Researcher: The target is an exonuclease domain-containing protein from Actinomycetes: MHWAHAMLQPGVACVLDVETTGLGPTDRVIEVAAVDAHDGSVLIDTLVHPGPDVAIPAGATRVHGITNSMVAGARPWSAVLPEVLAAVGGRTLLAYNSDFDRRMTVGHARALGVDPGRLHSVQAWQCLMKRRSMWLGTTTRIRLGGRHRALGDAVAARDLLLSLRERPAHTLPAQQPNRKPTE

The starting minibinder is: GKEEMIEYLENMENPTADEFFAAVMDVARIVELDSEMMSQIIEIYKKNGLDDPEILAELEEAKRQYEEAEAQ

The predicted pose of the binder on its target:
Amino acid sequence: MHWAHAMLQPGVACVLDVETTGLGPTDRVIEVAAVDAHDGSVLIDTLVHPGPDVAIPAGATRVHGITNSMVAGARPWSAVLPEVLAAVGGRTLLAYNSDFDRRMTVGHARALGVDPGRLHSVQAWQCLMKRRSMWLGTTTRIRLGGRHRALGDAVAARDLLLSLRERPAHTLPAQQPNRKPTE
Amino acid sequence: GKEEMIEYLENMENPTADEFFAAVMDVARIVELDSEMMSQIIEIYKKNGLDDPEILAELEEAKRQYEEAEAQ
């Protein structure tokens, strides 16, 4: 609750999502989006060319709908990454399972010999999935669900952030005993 | 954790190959995959009688990538 209010202050955070060529550590970013946490304005939303000799497999396309023809004219990560860095600025980077987005964005940058900037720093990121589990009082990792497109999924993750301002009735502690001793 | 995600995939009822792969992509956004988990995922795919060779090839490629990274 307090954390969500802090993240929603002007200029403090953004919500970022990527789509990739696949599941593996050497797969590439093919879409990136970020929205301002405070007002939901789109900071960046663009397709990314996965790189020369890298194709989007048919199975991945059947899930997210991004085709090789769609990315054929897209800019490479080497051009897009500096724009991501500029658009997000010094904001805390929120993502649903932020370790995934960090690994993919940094891994793609390193494959190209490009400086990932502050995206490489674990401290720049905070995980909405972990915060949702804390808010619900569970250790269970919960699916966000979504349509596997970066802007739509970033918006869904921001909607989750908004909901974390509220205390769910079932996770409210029973009114805790006052620590003040009975005299 | 990883065991809960494997159980989730095992408990899917009659998924298509596309539905199964989409579920695996969701799992990849919940836990960090590794080669052992990819082996289990491939076995679940086959146990469901799924035979889409492109989906199988993508699962096997992900396993290969994790094996290579882990060997570093």

Modeller: All structures and binding outcomes here are computed predictions, not measurements.

Researcher: The first trial is Ala28→Gln in the binder's helix 2, where alanine only grazes target Leu23, Asn97 and Phe100. Is this version predicted to be a better binder?

Modeller: Yes, it's the better binder in the prediction, and becomes the parent sequence. Glutamine rests against Leu23 and Phe100 and hydrogen-bonds to the Leu23 backbone, probably filling space that alanine leaves empty.

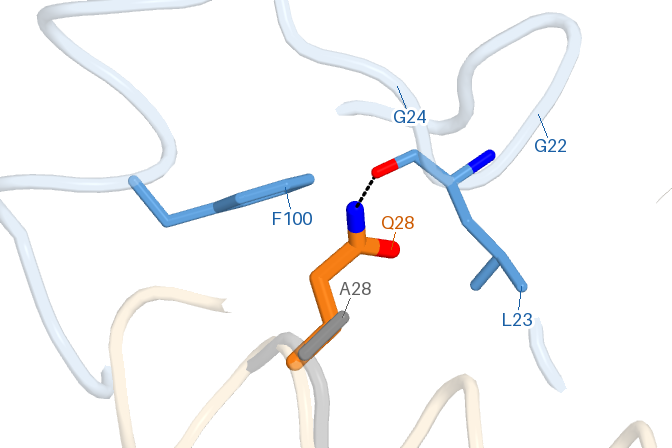
Ala28→Gln, with the old side chain gray, the new one orange, and target Gly22, Leu23, Gly24 and Phe100 blue. Each close-up shows one of several predicted models, with close polar atoms joined by dashes; the text goes by what most predictions agree on, which may be fewer bonds.

Researcher: Binder Val31, in a loop, brushes target Asn97. Tell me whether Val31→Ala leaves binding better or worse.

Modeller: Neither; predicted binding looks about equal, so valine stays. Alanine skims target Asn97 and Arg141, and this side chain seems to contribute little.

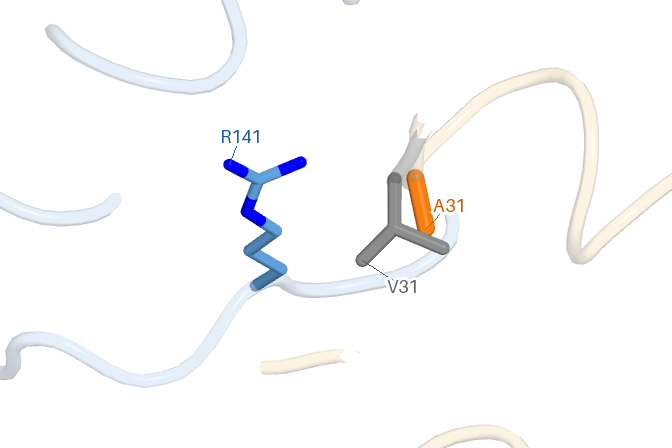
Val31→Ala beside target Arg141.

Researcher: Binder Met25 touches target Val63 and His148, and binder Leu33 touches target Leu23. Tyr66, in the binder's helix 4, covers the target's Leu23–Pro25 loop and hydrogen-bonds to its backbone. Does Met25→Ile + Leu33→Ala + Tyr66→Gln weaken binding?

Modeller: Yes, predicted binding is far weaker. No reliable bound arrangement emerges, so contacts cannot tell us which swap is responsible.

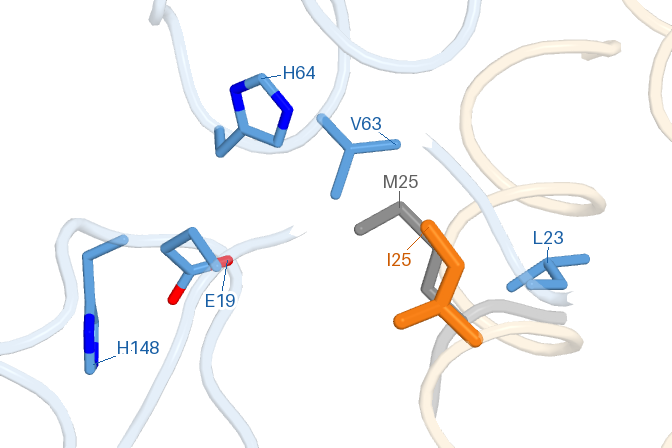
Met25→Ile with target Leu23, Val63 and His148.

Researcher: Binder Gln28 contacts target Phe100 and Leu23, with that backbone hydrogen bond. Might Gln28→Met make a weaker binder?

Modeller: Not weaker, just equivalent in the model, and glutamine stays. Methionine lies against target Gly22, Leu23 and Phe100 without the bond, suggesting that filling the space is enough.

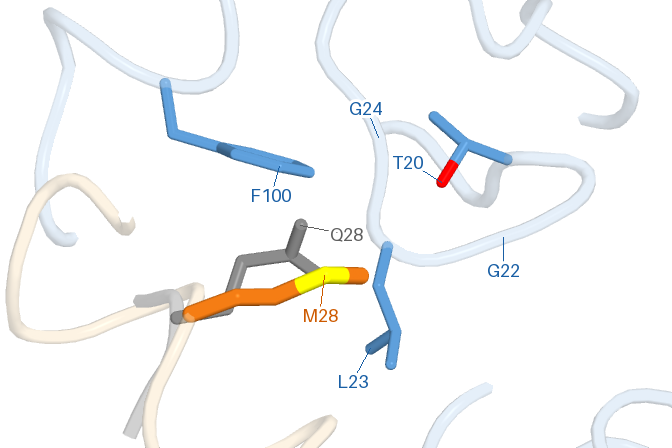
Gln28→Met near target Gly22, Leu23 and Phe100.

Researcher: Arg29, on the binder's helix 2, forms salt bridges with target Asp17 and Glu19, leans on Phe100, and bonds through its backbone to Asn97. Is Arg29→Ala harmful or helpful?

Modeller: Harmful, the prediction says. Only the backbone bond survives, so the cost probably comes from lost charge pairing, lost packing or both.

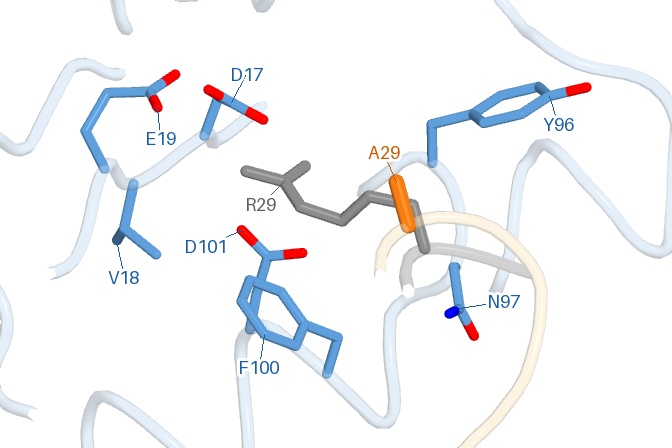
Arg29→Ala with target Asp17, Glu19, Asn97 and Phe100.

Researcher: At that same salt-bridging arginine, is the Arg29→Met version a better binder than the parent sequence?

Modeller: No, it's predicted to be poorer. Methionine keeps the contacts with target Asn97 and Phe100 but cannot pair with the acids, which points to positive charge as the missing ingredient.

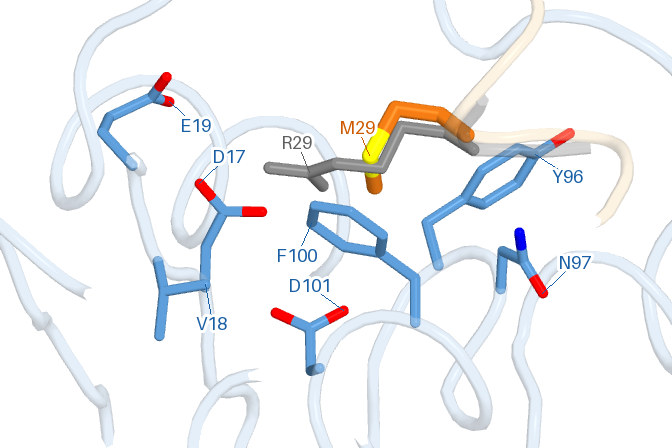
Arg29→Met with target Asp17, Glu19, Asn97 and Phe100.

Researcher: Binder Tyr66 spans target Leu23, Gly24 and Pro25 and hydrogen-bonds to the Leu23 backbone. Tell me whether Tyr66→Leu leaves binding better or worse.

Modeller: Far worse, as modelled. Leucine reaches only Pro25, and binder Gln28 and Glu58 each lose a bond to the target's backbone too. This loop seems to suit a broad ring bearing a hydrogen-bond donor.

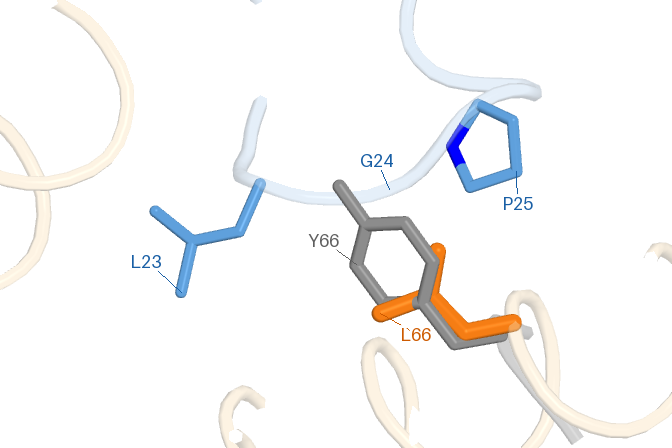
Tyr66→Leu beside target Leu23, Gly24 and Pro25.

Researcher: In the binder, Met5 of helix 1 has no lasting target contact, Arg29 pairs with target Asp17 and Glu19, and Glu54 of helix 4 pairs with target Arg62. Does Met5→Gln + Arg29→Lys + Glu54→Asp weaken binding?

Modeller: No, it strengthens predicted binding, and all three swaps enter the parent sequence. Gln5 hydrogen-bonds to target Arg143, which gains contact with binder Tyr8 but loses its salt bridge to binder Asp26. Lys29 still pairs with Asp17, and Asp54 with Arg62. Adding a polar contact while conserving both charges may explain the gain, but no single swap can take the credit.

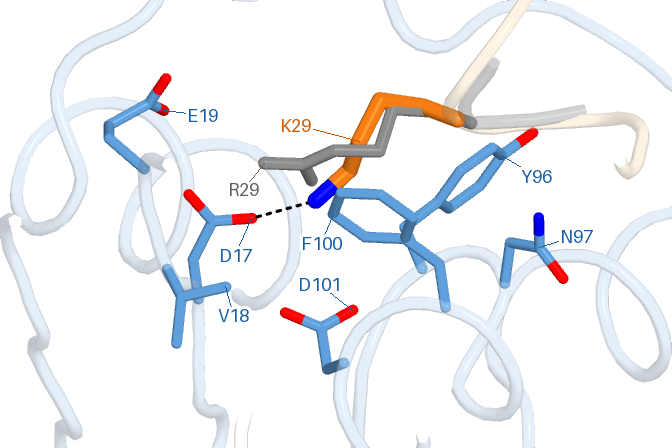
Arg29→Lys with target Asp17, Glu19, Phe100 and Asp101.

Researcher: Binder Ile30 sits against target Met129, Arg141 and Arg143, binder Ile55 against target Gly59, and binder Tyr66 on the target's Leu23 loop. Is Ile30→Met + Ile55→Trp + Tyr66→Trp harmful or helpful?

Modeller: Neither, by the prediction, so the parent sequence stands. Met30 adds target Ile142 and Trp55 adds target Ala60, while binder Asp54 loses its salt bridge, so gains and losses may cancel. Trp66 keeps the Leu23 backbone bond, as a ring with a donor can.

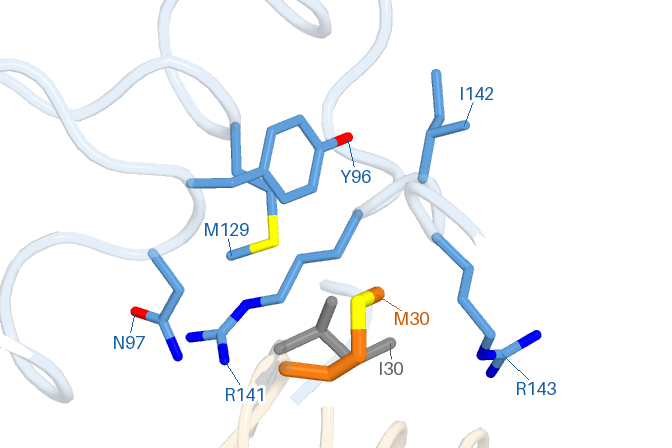
Ile30→Met among target Met129, Arg141, Ile142 and Arg143.

Researcher: The binder's loop residue Leu33 now only grazes target Leu23. Is the Leu33→Gln version a better binder?

Modeller: No, it's a poorer one in the model. Glutamine finds no consistent partner on the target. Losing so light a contact does not readily explain the drop.

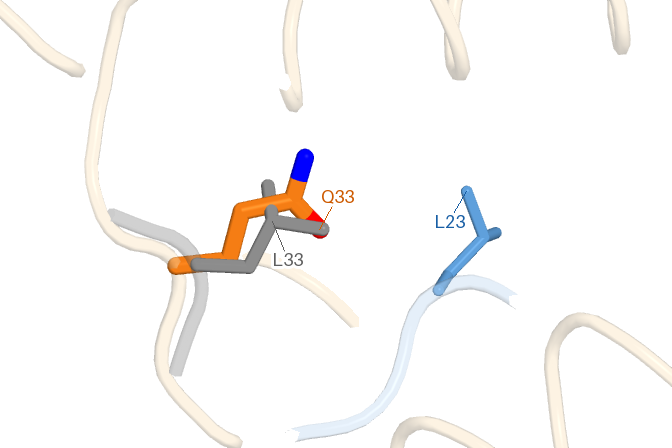
Leu33→Gln beside target Leu23.

Researcher: Binder Val24, Glu32 and Asp54 meet target Leu23, Arg103 and Arg62, respectively. Tell me whether Val24→Ser + Glu32→Leu + Asp54→Leu leaves binding better or worse.

Modeller: Much worse, as computed. Ser24 still touches Leu23, Leu32 turns to target Phe100, and Leu54 has no steady partner. Binder Gln65 also loses some hold on the target's Gly24–Thr26 stretch. Removing two acids that face arginines is a plausible cause, though the serine could contribute.

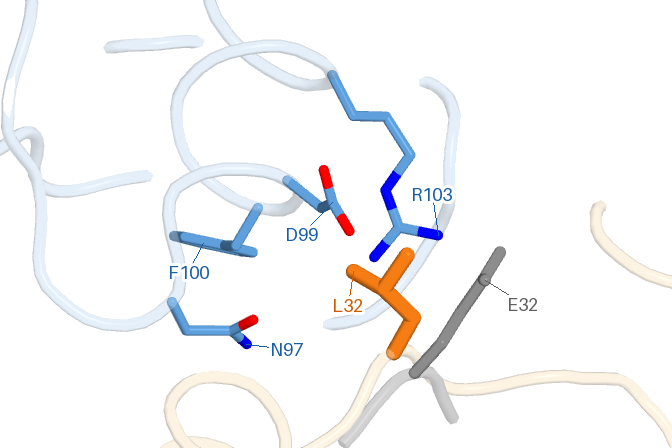
Glu32→Leu near target Phe100 and Arg103.

Researcher: Glu58, in the binder's helix 4, lies against target Pro57 and Gly59 and hydrogen-bonds to the backbone of Gly59 and Ala60. Does Glu58→Arg weaken binding?

Modeller: Yes, predicted binding falls sharply. Arginine pairs with target Asp27, but both backbone bonds vanish, the binder shifts, and its Asp18 parts from target Arg62. Glutamate probably caps the start of a target helix, where exposed backbone NH groups favor a negatively charged acceptor.

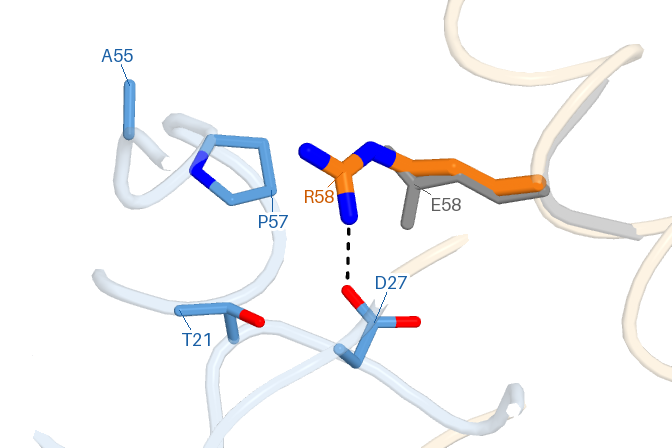
Glu58→Arg near target Asp27 and Pro57, with the old binder overlaid on the new pose.

Researcher: Might Glu58→Tyr, replacing that same backbone-bonded glutamate, make a weaker binder?

Modeller: Yes, a far weaker one is predicted. Tyrosine hydrogen-bonds to target Asp27 and the Leu23 backbone instead. These new contacts apparently cannot make up for the helix cap.

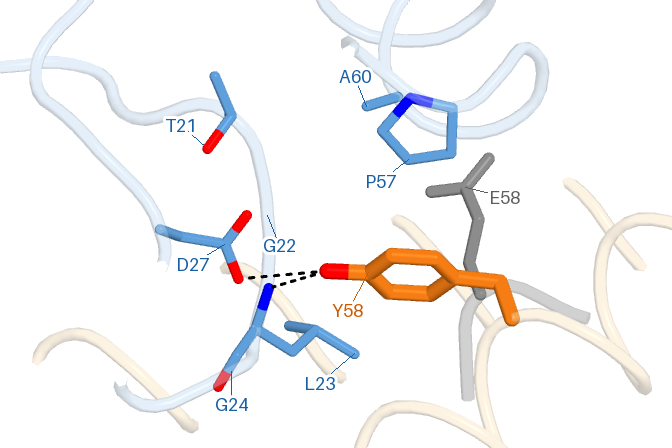
Glu58→Tyr with target Leu23, Asp27, Pro57 and Ala60.

Researcher: Met25, on the binder's helix 2, touches target Val63 and His148. Is Met25→Phe harmful or helpful?

Modeller: Helpful, according to the prediction, and it joins the parent sequence. The ring nestles among target Gly22, Leu23, Ala60 and Val63, likely filling the nonpolar space between loop and helix more fully than methionine.

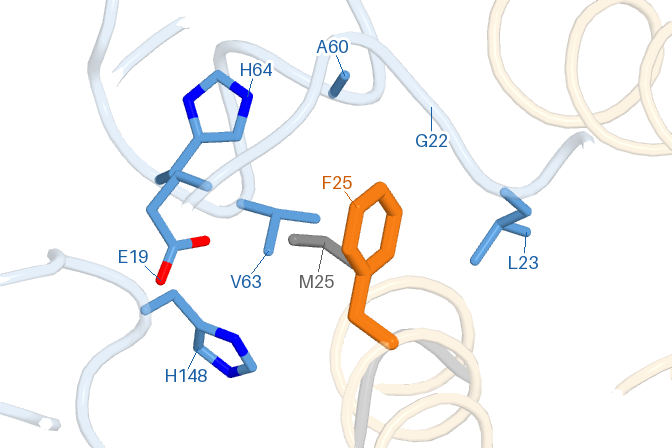
Met25→Phe among target Gly22, Leu23, Ala60 and Val63.

Researcher: Binder Phe25 occupies that space, while binder Asp18 and Glu32 form salt bridges with target Arg62 and Arg103. Is the Asp18→Tyr + Phe25→Ile + Glu32→Trp version a better binder?

Modeller: No, it's predicted to be far poorer. Ile25 reaches only target Val63. The new aromatics touch the arginines without charge pairing, and binder Asp52 and Asp54 lose their bridges to Arg62 as well. Both packing and charge may matter, but their shares cannot be separated.

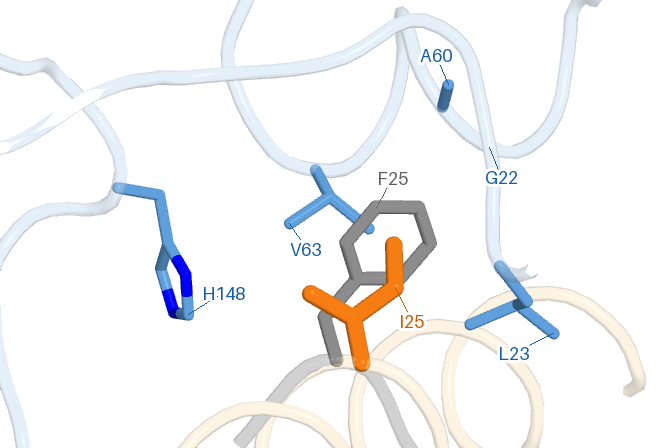
Phe25→Ile among target Gly22, Leu23, Ala60 and Val63.

Researcher: Ile30, ending the binder's helix 2, contacts target Met129, Arg141 and Arg143, with a backbone bond to Arg141. Tell me whether Ile30→Ala leaves binding better or worse.

Modeller: Neither; modelled binding is about level, and isoleucine stays. Alanine retains only Arg143, while binder Gln5 gains a bond to the Arg141 backbone. Bulk here seems dispensable despite the contacts it makes.

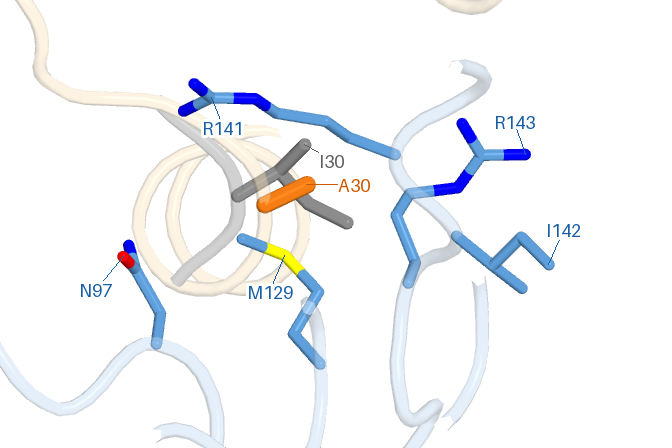
Ile30→Ala near target Met129, Arg141 and Arg143.

Researcher: Phe21, on the binder's helix 2, rests against target Leu23, Gly59 and Val63. Does Phe21→Tyr weaken binding?

Modeller: No, predicted binding looks unaffected, so phenylalanine stays. Tyrosine touches the same residues, suggesting that the ring does the work and the hydroxyl adds little.

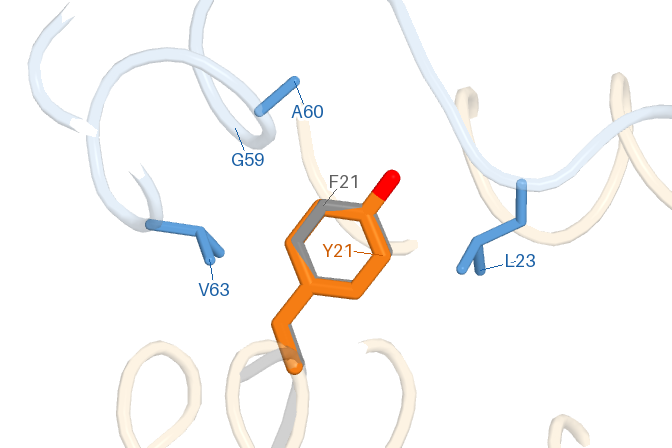
Phe21→Tyr beside target Leu23, Gly59 and Val63.

Researcher: Which design is best overall?

Modeller: The one carrying Met5→Gln + Met25→Phe + Ala28→Gln + Arg29→Lys + Glu54→Asp. It is predicted to bind far better than the start, with a confidently modelled interface: GKEEQIEYLENMENPTADEFFAAVFDVQKIVELDSEMMSQIIEIYKKNGLDDPDILAELEEAKRQYEEAEAQ

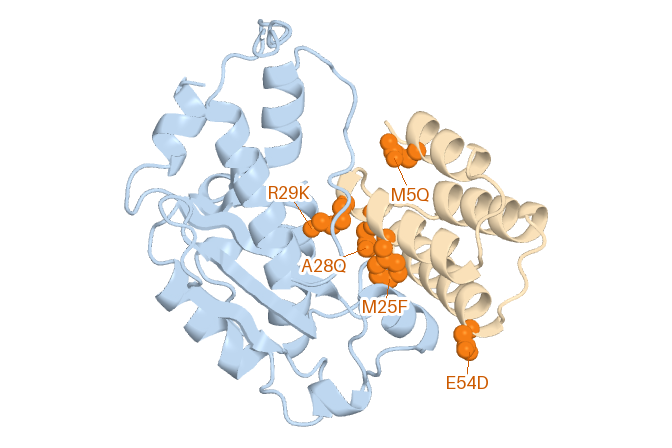
The final complex, with the target pale blue, the binder pale orange, and side chains changed from the start as orange spheres.

Researcher: What does this target want from a binder?

Modeller: The predictions favor close packing by helices 2 and 4 around target Leu23 and Val63. On the binder, that means phenylalanine at 25, a long side chain such as glutamine or methionine at 28, and an aromatic hydrogen-bond donor at 66. Phenylalanine and tyrosine serve equally at 21.

They also favor matched charges: binder Glu58 at the target's Gly59–Ala60 backbone, lysine or arginine at binder position 29 facing target Asp17, and, judging only from combined swaps, acids facing target Arg62 and Arg103.

Binder positions 30 and 31 each tolerate alanine. The changes predicted to hurt, and so to avoid, are arginine or tyrosine at 58, leucine at 66, glutamine at 33, and loss of the positive charge at 29.